Interviewer: We begin with an antibody Fv against a ribosomal L7Ae/L30e/S12e/Gadd45 family protein from a Candidatus Woesearchaeota archaeon.

The target sequence is: MSETTDIRKTIRDKKVYYGADITLKMIKTGSAHEVFVASNCPERIKRDLRRNCQIANTKLNELEENNEELGNICKKPFSVSVLCY

The starting design is: VH: QVQLVQSGAEVKKPGASVKVSCKASGYNFTRSAIHWVRQAPGQGLEWIGKIALLFLTIHFNQKFEDRATLTVDRSTSTVYMELSSLRSEDTAVYYCAKARQGIFDYWGQGTTVTVSS VL: DIQMTQSPSSLSASVGDRVTITCRTSGNIDNGLAWYQQKPGKAPKLLIYNTNNLADAVPSRFSGSGSGTDYTLTISSLQPEDFATYYCQHYSGSSLTFGGGTKVEIK

Predicted complex (target, then binder):
Amino acid sequence: MSETTDIRKTIRDKKVYYGADITLKMIKTGSAHEVFVASNCPERIKRDLRRNCQIANTKLNELEENNEELGNICKKPFSVSVLCY
Amino acid sequence: QVQLVQSGAEVKKPGASVKVSCKASGYNFTRSAIHWVRQAPGQGLEWIGKIALLFLTIHFNQKFEDRATLTVDRSTSTVYMELSSLRSEDTAVYYCAKARQGIFDYWGQGTTVTVSS
Amino acid sequence: DIQMTQSPSSLSASVGDRVTITCRTSGNIDNGLAWYQQKPGKAPKLLIYNTNNLADAVPSRFSGSGSGTDYTLTISSLQPEDFATYYCQHYSGSSLTFGGGTKVEIK
């Protein structure tokens, strides 16, 4: 499968949660299957995500897209810094 | 291991276009981004734009939006930067760089573009 | 977008000197700052990322510090190979910006 379709397929097929707070909560409760973070997400939040994903053995994708670009990919009227499913 | 190899030097007249290639090897090309940075003689570094390769996302410095184009050939792991309507002020060394979360950990050797009448 | 002010623009120093270069930003970049070294005729080389993390194979005499809008690169004991131009770069905004550079010259 092409890597270029992964997140767009996820948006179509699965319920996606947007935001750092809900994503961290879902990682800690074992409810997050995969996490995506924008390149310009604050470093403090990236460190929290890396630590919690490592503990929970949750896949973390640190993207090269910024929050505006990721929001556009997700077809949202707002910027997206962090999302999970 | 990680290598970015750029095309050779170019001499152009004002009004022409230039297309510089950046061939990447030694890493997962698709999960990264290629940025373009130029440096005029005796000057600092100026960011031109990027292509983030996972979703083919392109973003330019506003200064270059009307004149710059980025394309990719995935089969050869090569990114192309084209700059049109060249002026003498575009004389510079053009670098491609591999980004990791916006950090440029590997750079191409640079391509000198000279624009003169 | 966030503006970067790098100072000084140039400095002269002797081998063994402690050198400090400053980068100030117009807005908080939350430690998302890198430093690069560039020698004449060569591409820039990554020295430091995320404010204070040394890149691979970078000598320990290089260090970074700062927070908020004020960041520094320090060379604790300048060596002959350290005469170069140094650039800061932020990667927290929607566009990337480099500082204007600091040329470190032999006294």

How does it sit?

Designer: Mostly on an acidic stretch of the target, from Glu62 to Glu69. Heavy-chain Lys50 forms a salt bridge with Glu69, heavy-chain Gln101 hydrogen-bonds to Lys46 and the backbone around Leu63, and heavy-chain Phe55 lies against a hydrophobic patch of Ile7, Leu63 and Ile73. The light chain meets target Pro42, Glu43 and Asn66.

All structures and outcomes here come from a predictive model, with no binding measured. Numbering runs sequentially along each chain, and residues without a chain label are the target's.

Interviewer: The first variant swaps heavy-chain Thr57 to Ile and light-chain Asp30 to Ser. What happens?

Designer: It ranks worse than the start, which remains the incumbent, the best design so far. In CDR-H2, the isoleucine still packs against Glu65 and Glu69 but lacks threonine's hydroxyl to bond with Glu65, a plausible cost. The serine stays beside Pro42 and Glu43.

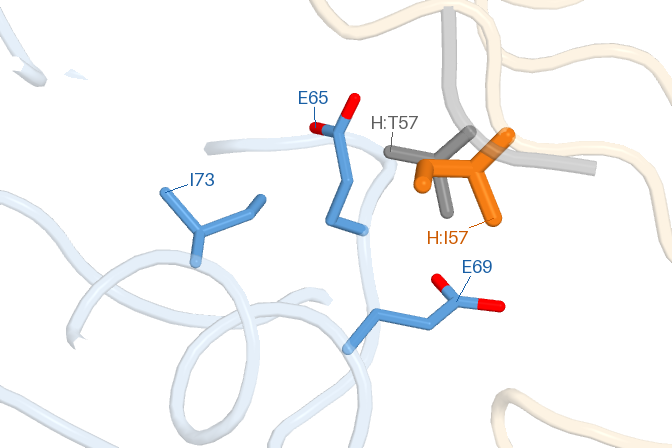
Heavy-chain Thr57 to Ile near Glu65 and Glu69, with the old side chain gray, the new one orange and target residues blue. The close-ups each come from a single predicted structure, whose polar contacts are dashed; only those that persist from model to model count as bonds in the text.

Interviewer: What about heavy-chain Leu54 to Phe and Phe55 to Tyr, with light-chain Ser92 to Gly?

Designer: The modelled interface improves, and all three swaps enter the incumbent. Heavy-chain Phe54 rests on Thr4 and Asp6, where leucine met Glu3. Heavy-chain Tyr55 keeps a ring against Ile7 and Ile73, adds Arg8, and hydrogen-bonds to the Ile7 backbone. Heavy-chain Arg31 trades its links to Glu3 and Asn61 for a bond to Thr4, while the glycine only grazes Asn40. The credit can't be divided.

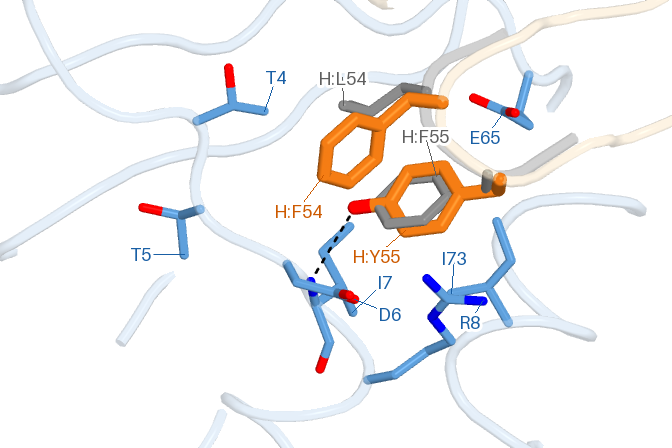
Heavy-chain Leu54 to Phe and Phe55 to Tyr beside Thr4, Asp6, Ile7 and Ile73.

Interviewer: And heavy-chain Tyr55 to Phe, Thr57 to Ser and Gln101 to Asn?

Designer: Predicted affinity is far lower. Serine preserves the Glu65 bond, but phenylalanine loses the one to Ile7. In CDR-H3, the shorter asparagine bonds to Glu62 and gives up Lys46 and the Leu63 backbone.

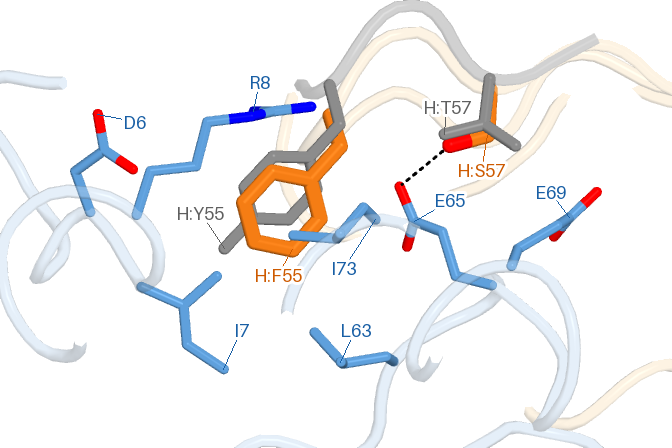
Heavy-chain Tyr55 to Phe and Thr57 to Ser near Ile7, Glu65 and Glu69.

Interviewer: Suppose heavy-chain Tyr55 to Phe comes with light-chain Asp30 to Ile and Gly92 to Tyr.

Designer: That ranks far worse. Neither light-chain swap adds a contact. The Ile7 bond disappears again, as do heavy-chain Arg31's bond to Thr4 and heavy-chain Phe54's packing on Asp6, so the tyrosine may help position its neighbours.

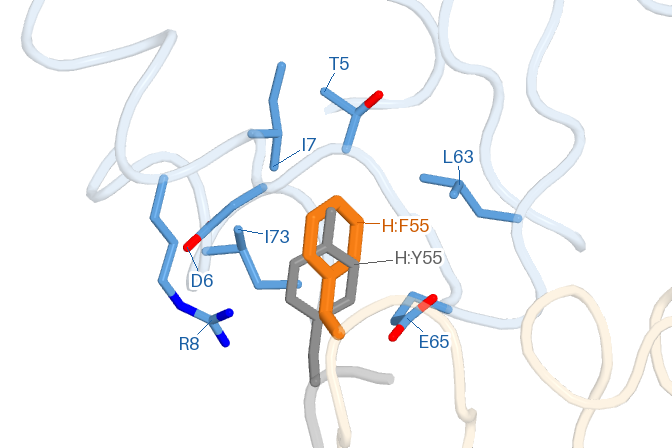
Heavy-chain Tyr55 to Phe among Ile7, Leu63, Glu65 and Ile73.

Interviewer: How about heavy-chain Arg31 to Leu, Phe54 to Glu and Ala99 to Leu?

Designer: The modelled interface deteriorates sharply, and no reliable placement emerges. Leucine can't make arginine's bond to Thr4, and glutamate would bring negative charge near Asp6, but these are inferences from the incumbent.

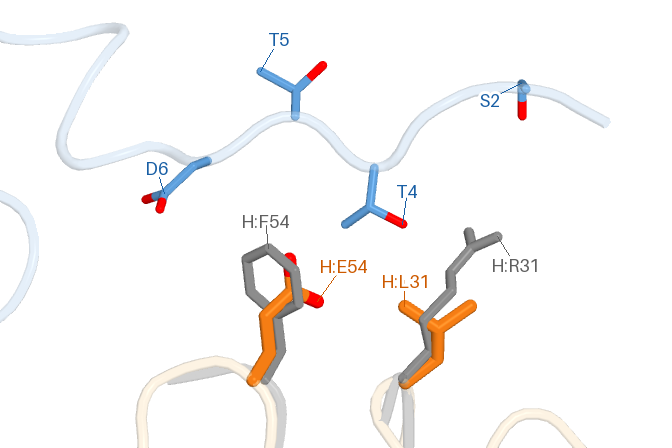
Heavy-chain Phe54 to Glu and Arg31 to Leu near Thr4 and Asp6, overlaid on the incumbent's pose.

Interviewer: What do heavy-chain Phe54 to Asp and Arg100 to Tyr do, alongside light-chain Gly93 to Asn?

Designer: They leave predicted affinity much lower. The aspartate only brushes Thr4 and Leu63, forfeiting the ring's packing, and the asparagine loses glycine's backbone bond to Asn40. A new bond from the tyrosine to Glu62 doesn't compensate.

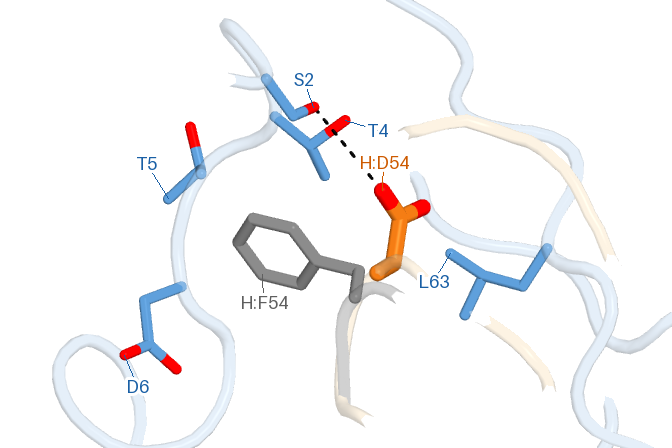
Heavy-chain Phe54 to Asp near Thr4, Asp6 and Leu63.

Interviewer: Take heavy-chain Phe54 to Ile, with light-chain Tyr91 to Ser and Ser94 to Arg.

Designer: This variant ranks worse. Isoleucine retains Thr4 but not Asp6, perhaps lacking the ring's breadth. In CDR-L3, the arginine gains a salt bridge to Glu68 but loses the backbone bond to Asn66. Light-chain position 91 hardly touches the target either way.

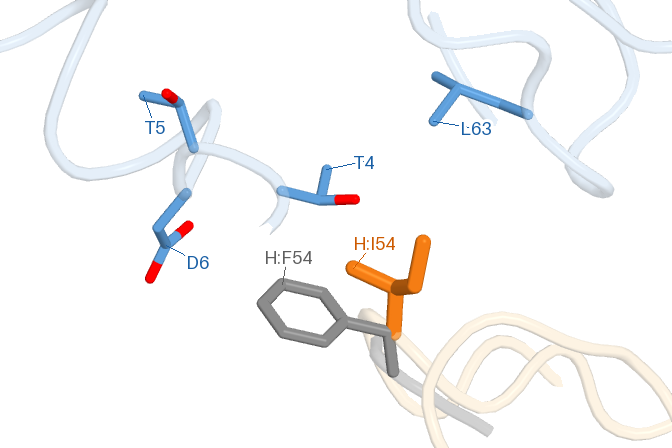
Heavy-chain Phe54 to Ile beside Thr4 and Asp6.

Interviewer: And heavy-chain Phe54 to Tyr with light-chain Ser94 to Ala?

Designer: The modelled interface deteriorates. Tyrosine packs on Thr4 and Asp6 as phenylalanine does, with no added hydrogen bond. The visible loss is light-chain position 94's backbone bond to Asn66, which suggests serine helps shape that loop.

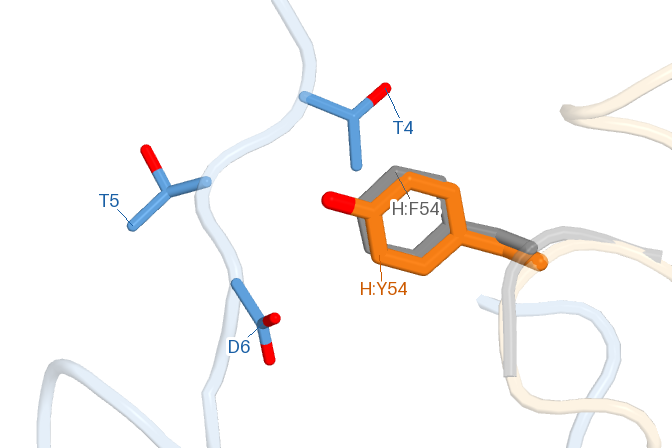
Heavy-chain Phe54 to Tyr against Thr4 and Asp6.

Interviewer: What of heavy-chain Gln101 to Asn with light-chain Ser94 to Gly?

Designer: Predicted affinity is lower. Asparagine again bonds to Glu62 in place of Lys46 and the Leu63 backbone, and the light chain loses its bonds to Asn66 and Asn40. Either swap could be responsible.

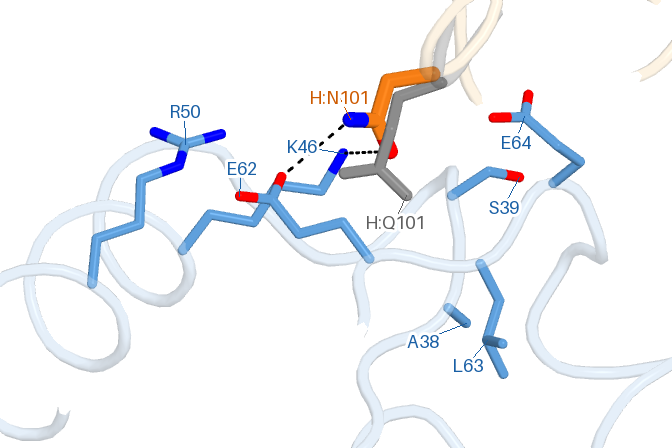
Heavy-chain Gln101 to Asn near Lys46, Glu62, Leu63 and Glu64.

Interviewer: What if heavy-chain Tyr55 to Phe and Gln101 to Asn are paired alone?

Designer: The pair ranks far worse. This time asparagine does reach Lys46, yet the backbone bonds to Leu63 and Ile7 are both missing. Two chemically conservative swaps seem enough to upset a precise fit.

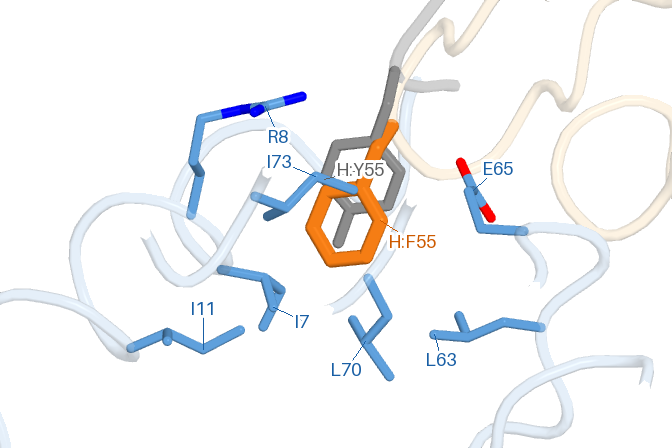
Heavy-chain Tyr55 to Phe near Ile7, Arg8, Leu63 and Ile73.

Interviewer: Consider heavy-chain Lys50 to Gly and Thr57 to Asp, with light-chain Asp30 to Leu.

Designer: Predicted affinity is far lower, and the model can't settle on a pose. Removing the partner of Glu69 while adding a carboxylate beside Glu65 and Glu69 probably turns attraction into repulsion. The leucine's effect near Pro42 is unknown.

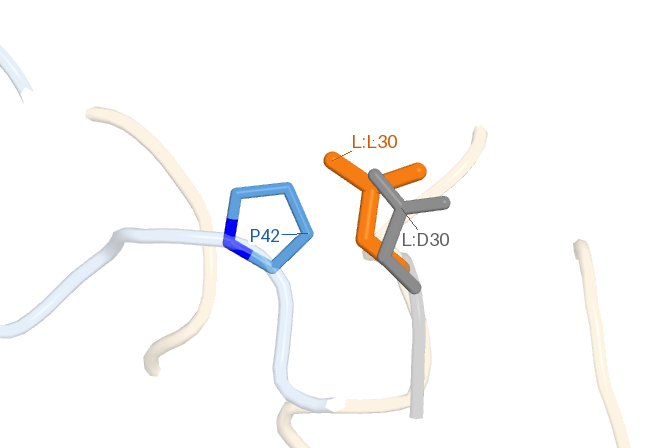
Light-chain Asp30 to Leu beside Pro42, overlaid on the incumbent's pose.

Interviewer: How do heavy-chain Asn28 to Asp and Tyr55 to Asn fare with light-chain Ser94 to Ala?

Designer: The modelled interface deteriorates badly. Heavy-chain Asn55 bonds to Glu65 and Arg8 but not Ile7, and a small amide probably covers the isoleucines less well than a ring. The alanine loses the Asn66 bond, while heavy-chain position 28 makes no lasting contact.

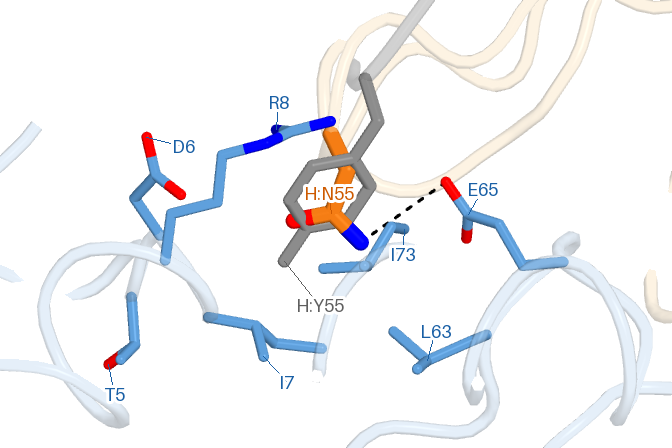
Heavy-chain Tyr55 to Asn near Ile7, Arg8, Glu65 and Ile73.

Interviewer: And heavy-chain Ala52 to Lys and Gln101 to Asn, plus light-chain Asp30 to Trp?

Designer: It ranks far worse, with no dependable docking to inspect. The alanine sits against Glu64, so lysine may be too bulky despite its complementary charge. Tryptophan could crowd Pro42 too.

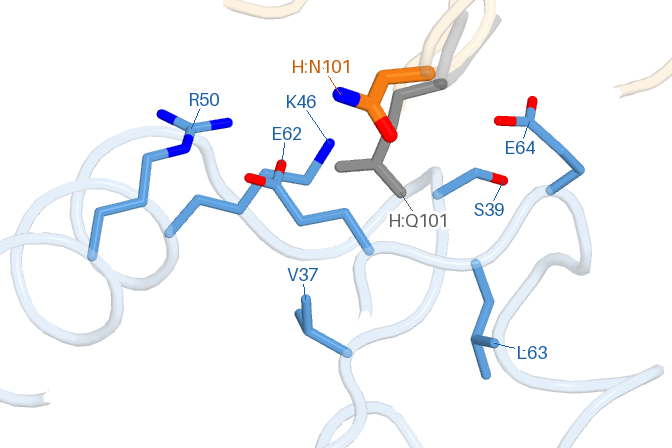
Heavy-chain Gln101 to Asn near Lys46 and Glu62, overlaid on the incumbent's pose.

Interviewer: What follows from heavy-chain Tyr55 to Arg and light-chain Gly92 to Asp?

Designer: Much lower predicted affinity, and again an uncertain pose. Arginine would replace the ring with a positive charge beside Arg8 and the isoleucines, a likely mismatch, though the aspartate near Asn40 may contribute.

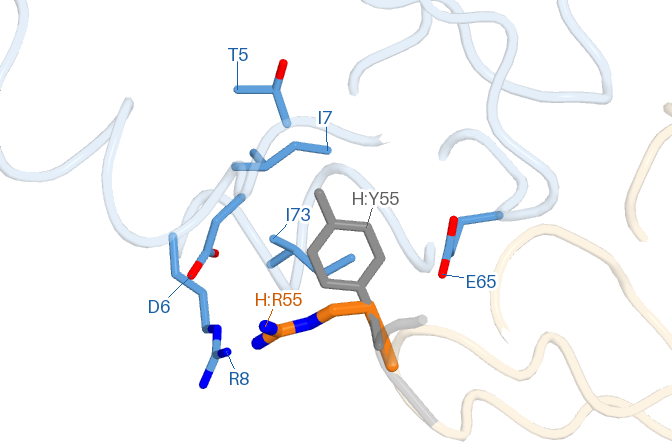
Heavy-chain Tyr55 to Arg near Ile7, Arg8, Glu65 and Ile73.

Interviewer: And heavy-chain Tyr55 to Phe with Gln101 to Gly?

Designer: That ranks worse. The Ile7 bond goes, and glycine keeps only the backbone bond to Glu64. The setback is smaller than with asparagine in the same pairing, which the contacts don't explain.

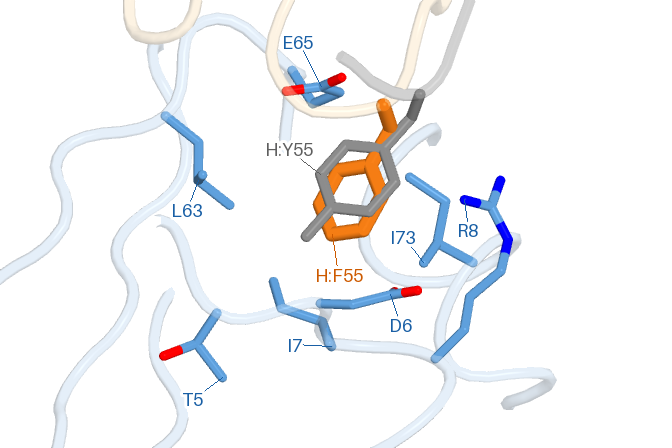
Heavy-chain Tyr55 to Phe beside Ile7, Leu63, Glu65 and Ile73.

Interviewer: What about heavy-chain Asn28 to Pro, Arg31 to Lys and Lys50 to Thr?

Designer: The modelled interface deteriorates steeply. Threonine offers neither the Glu69 salt bridge nor the bond to the Glu64 backbone, and heavy-chain Thr57 lets go of Glu65. In CDR-H1, the new lysine loses the Thr4 bond despite keeping the charge, and proline stays out of contact.

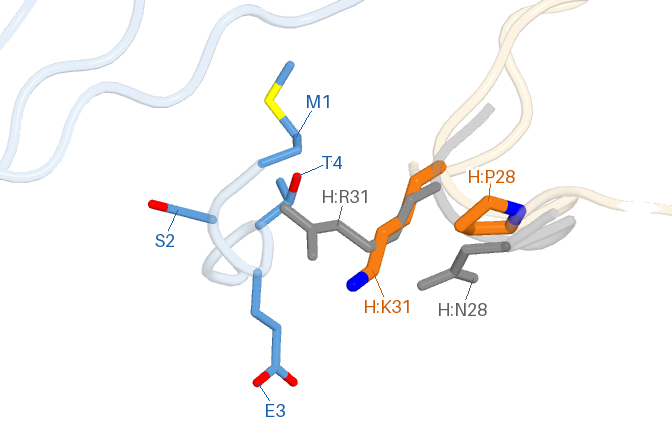
Heavy-chain Arg31 to Lys and Asn28 to Pro near Ser2, Glu3 and Thr4.

Interviewer: How does heavy-chain Ala52 to Gly do with light-chain Asn50 to Arg?

Designer: Predicted affinity is higher, so both swaps join the incumbent. In CDR-L2, asparagine's hydrogen bond to Glu43 gives way to packing there and a salt bridge with Glu62. That attraction may outweigh the like charge of the target's own Arg50 nearby. Glycine gives up packing on Glu64, and its contribution is unclear.

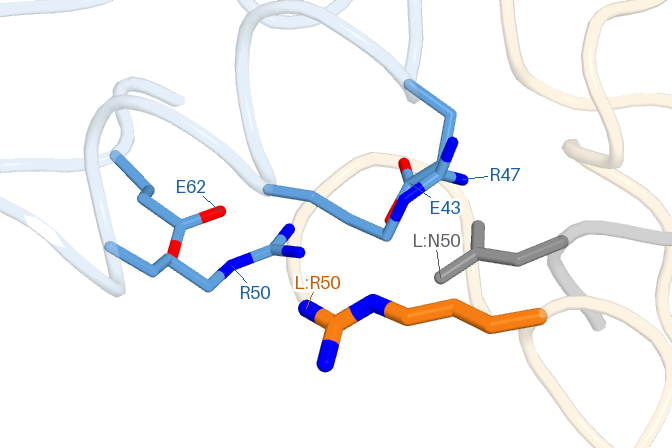
Light-chain Asn50 to Arg among target Glu43, Arg47, Arg50 and Glu62.

Interviewer: And heavy-chain Arg100 to His and Asp105 to Glu, with light-chain Asn31 to Gly?

Designer: This ranks better, and all three are kept. Arginine only skims Glu64, whereas histidine hydrogen-bonds to Glu62 and Glu64, suggesting that placement matters more here than charge alone. The other swaps make little or no contact, though indirect effects remain possible.

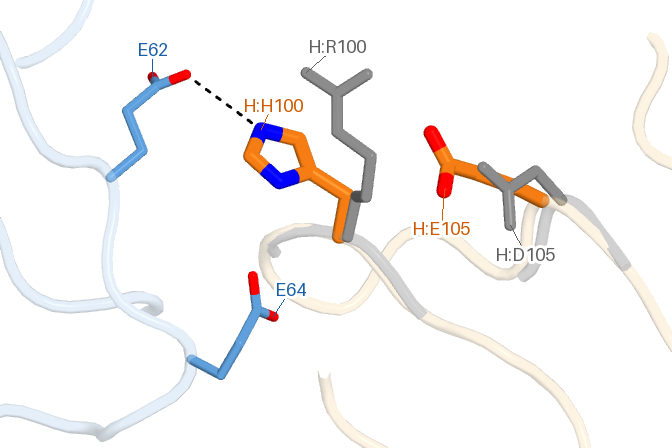
Heavy-chain Arg100 to His and Asp105 to Glu, shown with Glu62 and Glu64.

Interviewer: Which design comes out best overall?

Designer: That last variant, which ranks far better than the start and has a confidently predicted interface. It carries heavy-chain Gly52, Phe54, Tyr55, His100 and Glu105, and light-chain Gly31, Arg50 and Gly92.

Its sequence is: VH: QVQLVQSGAEVKKPGASVKVSCKASGYNFTRSAIHWVRQAPGQGLEWIGKIGLFYLTIHFNQKFEDRATLTVDRSTSTVYMELSSLRSEDTAVYYCAKAHQGIFEYWGQGTTVTVSS VL: DIQMTQSPSSLSASVGDRVTITCRTSGNIDGGLAWYQQKPGKAPKLLIYRTNNLADAVPSRFSGSGSGTDYTLTISSLQPEDFATYYCQHYGGSSLTFGGGTKVEIK

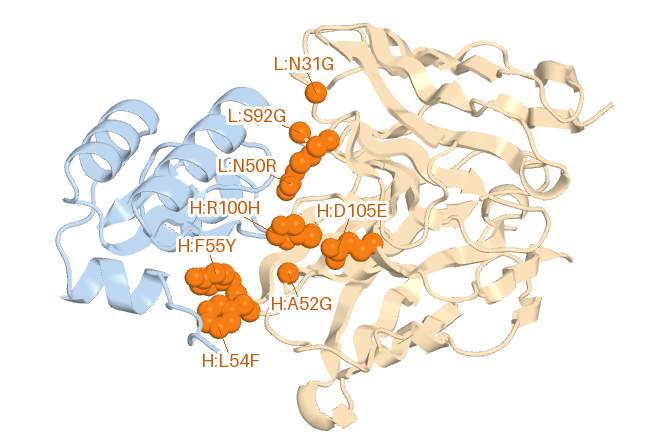
The whole final complex, with the target pale blue, the binder pale orange and side chains that differ from the start as orange spheres.

Interviewer: So what does this target want from a binder?

Designer: The predictions favor well-placed hydrogen-bond donors and positive charges along its acidic face. Heavy-chain Lys50 pairs with Glu69, Thr57 with Glu65, and His100 with Glu62 and Glu64, while heavy-chain Gln101 spans Lys46 and the Leu63 backbone. Light-chain Arg50 ends up salt-bridged to Glu43.

Near the target's N-terminus, they favor heavy-chain Phe54 over Thr4 and Asp6, with heavy-chain Arg31 bonding to Thr4. Heavy-chain Tyr55 supplies both a ring for the isoleucines and a hydroxyl for the Ile7 backbone.

They argue against acids at heavy-chain positions 54 and 57, bulk at heavy-chain position 52, and replacing heavy-chain Lys50, Tyr55 or Gln101. Since every variant combines swaps, these preferences are inferences rather than isolated effects.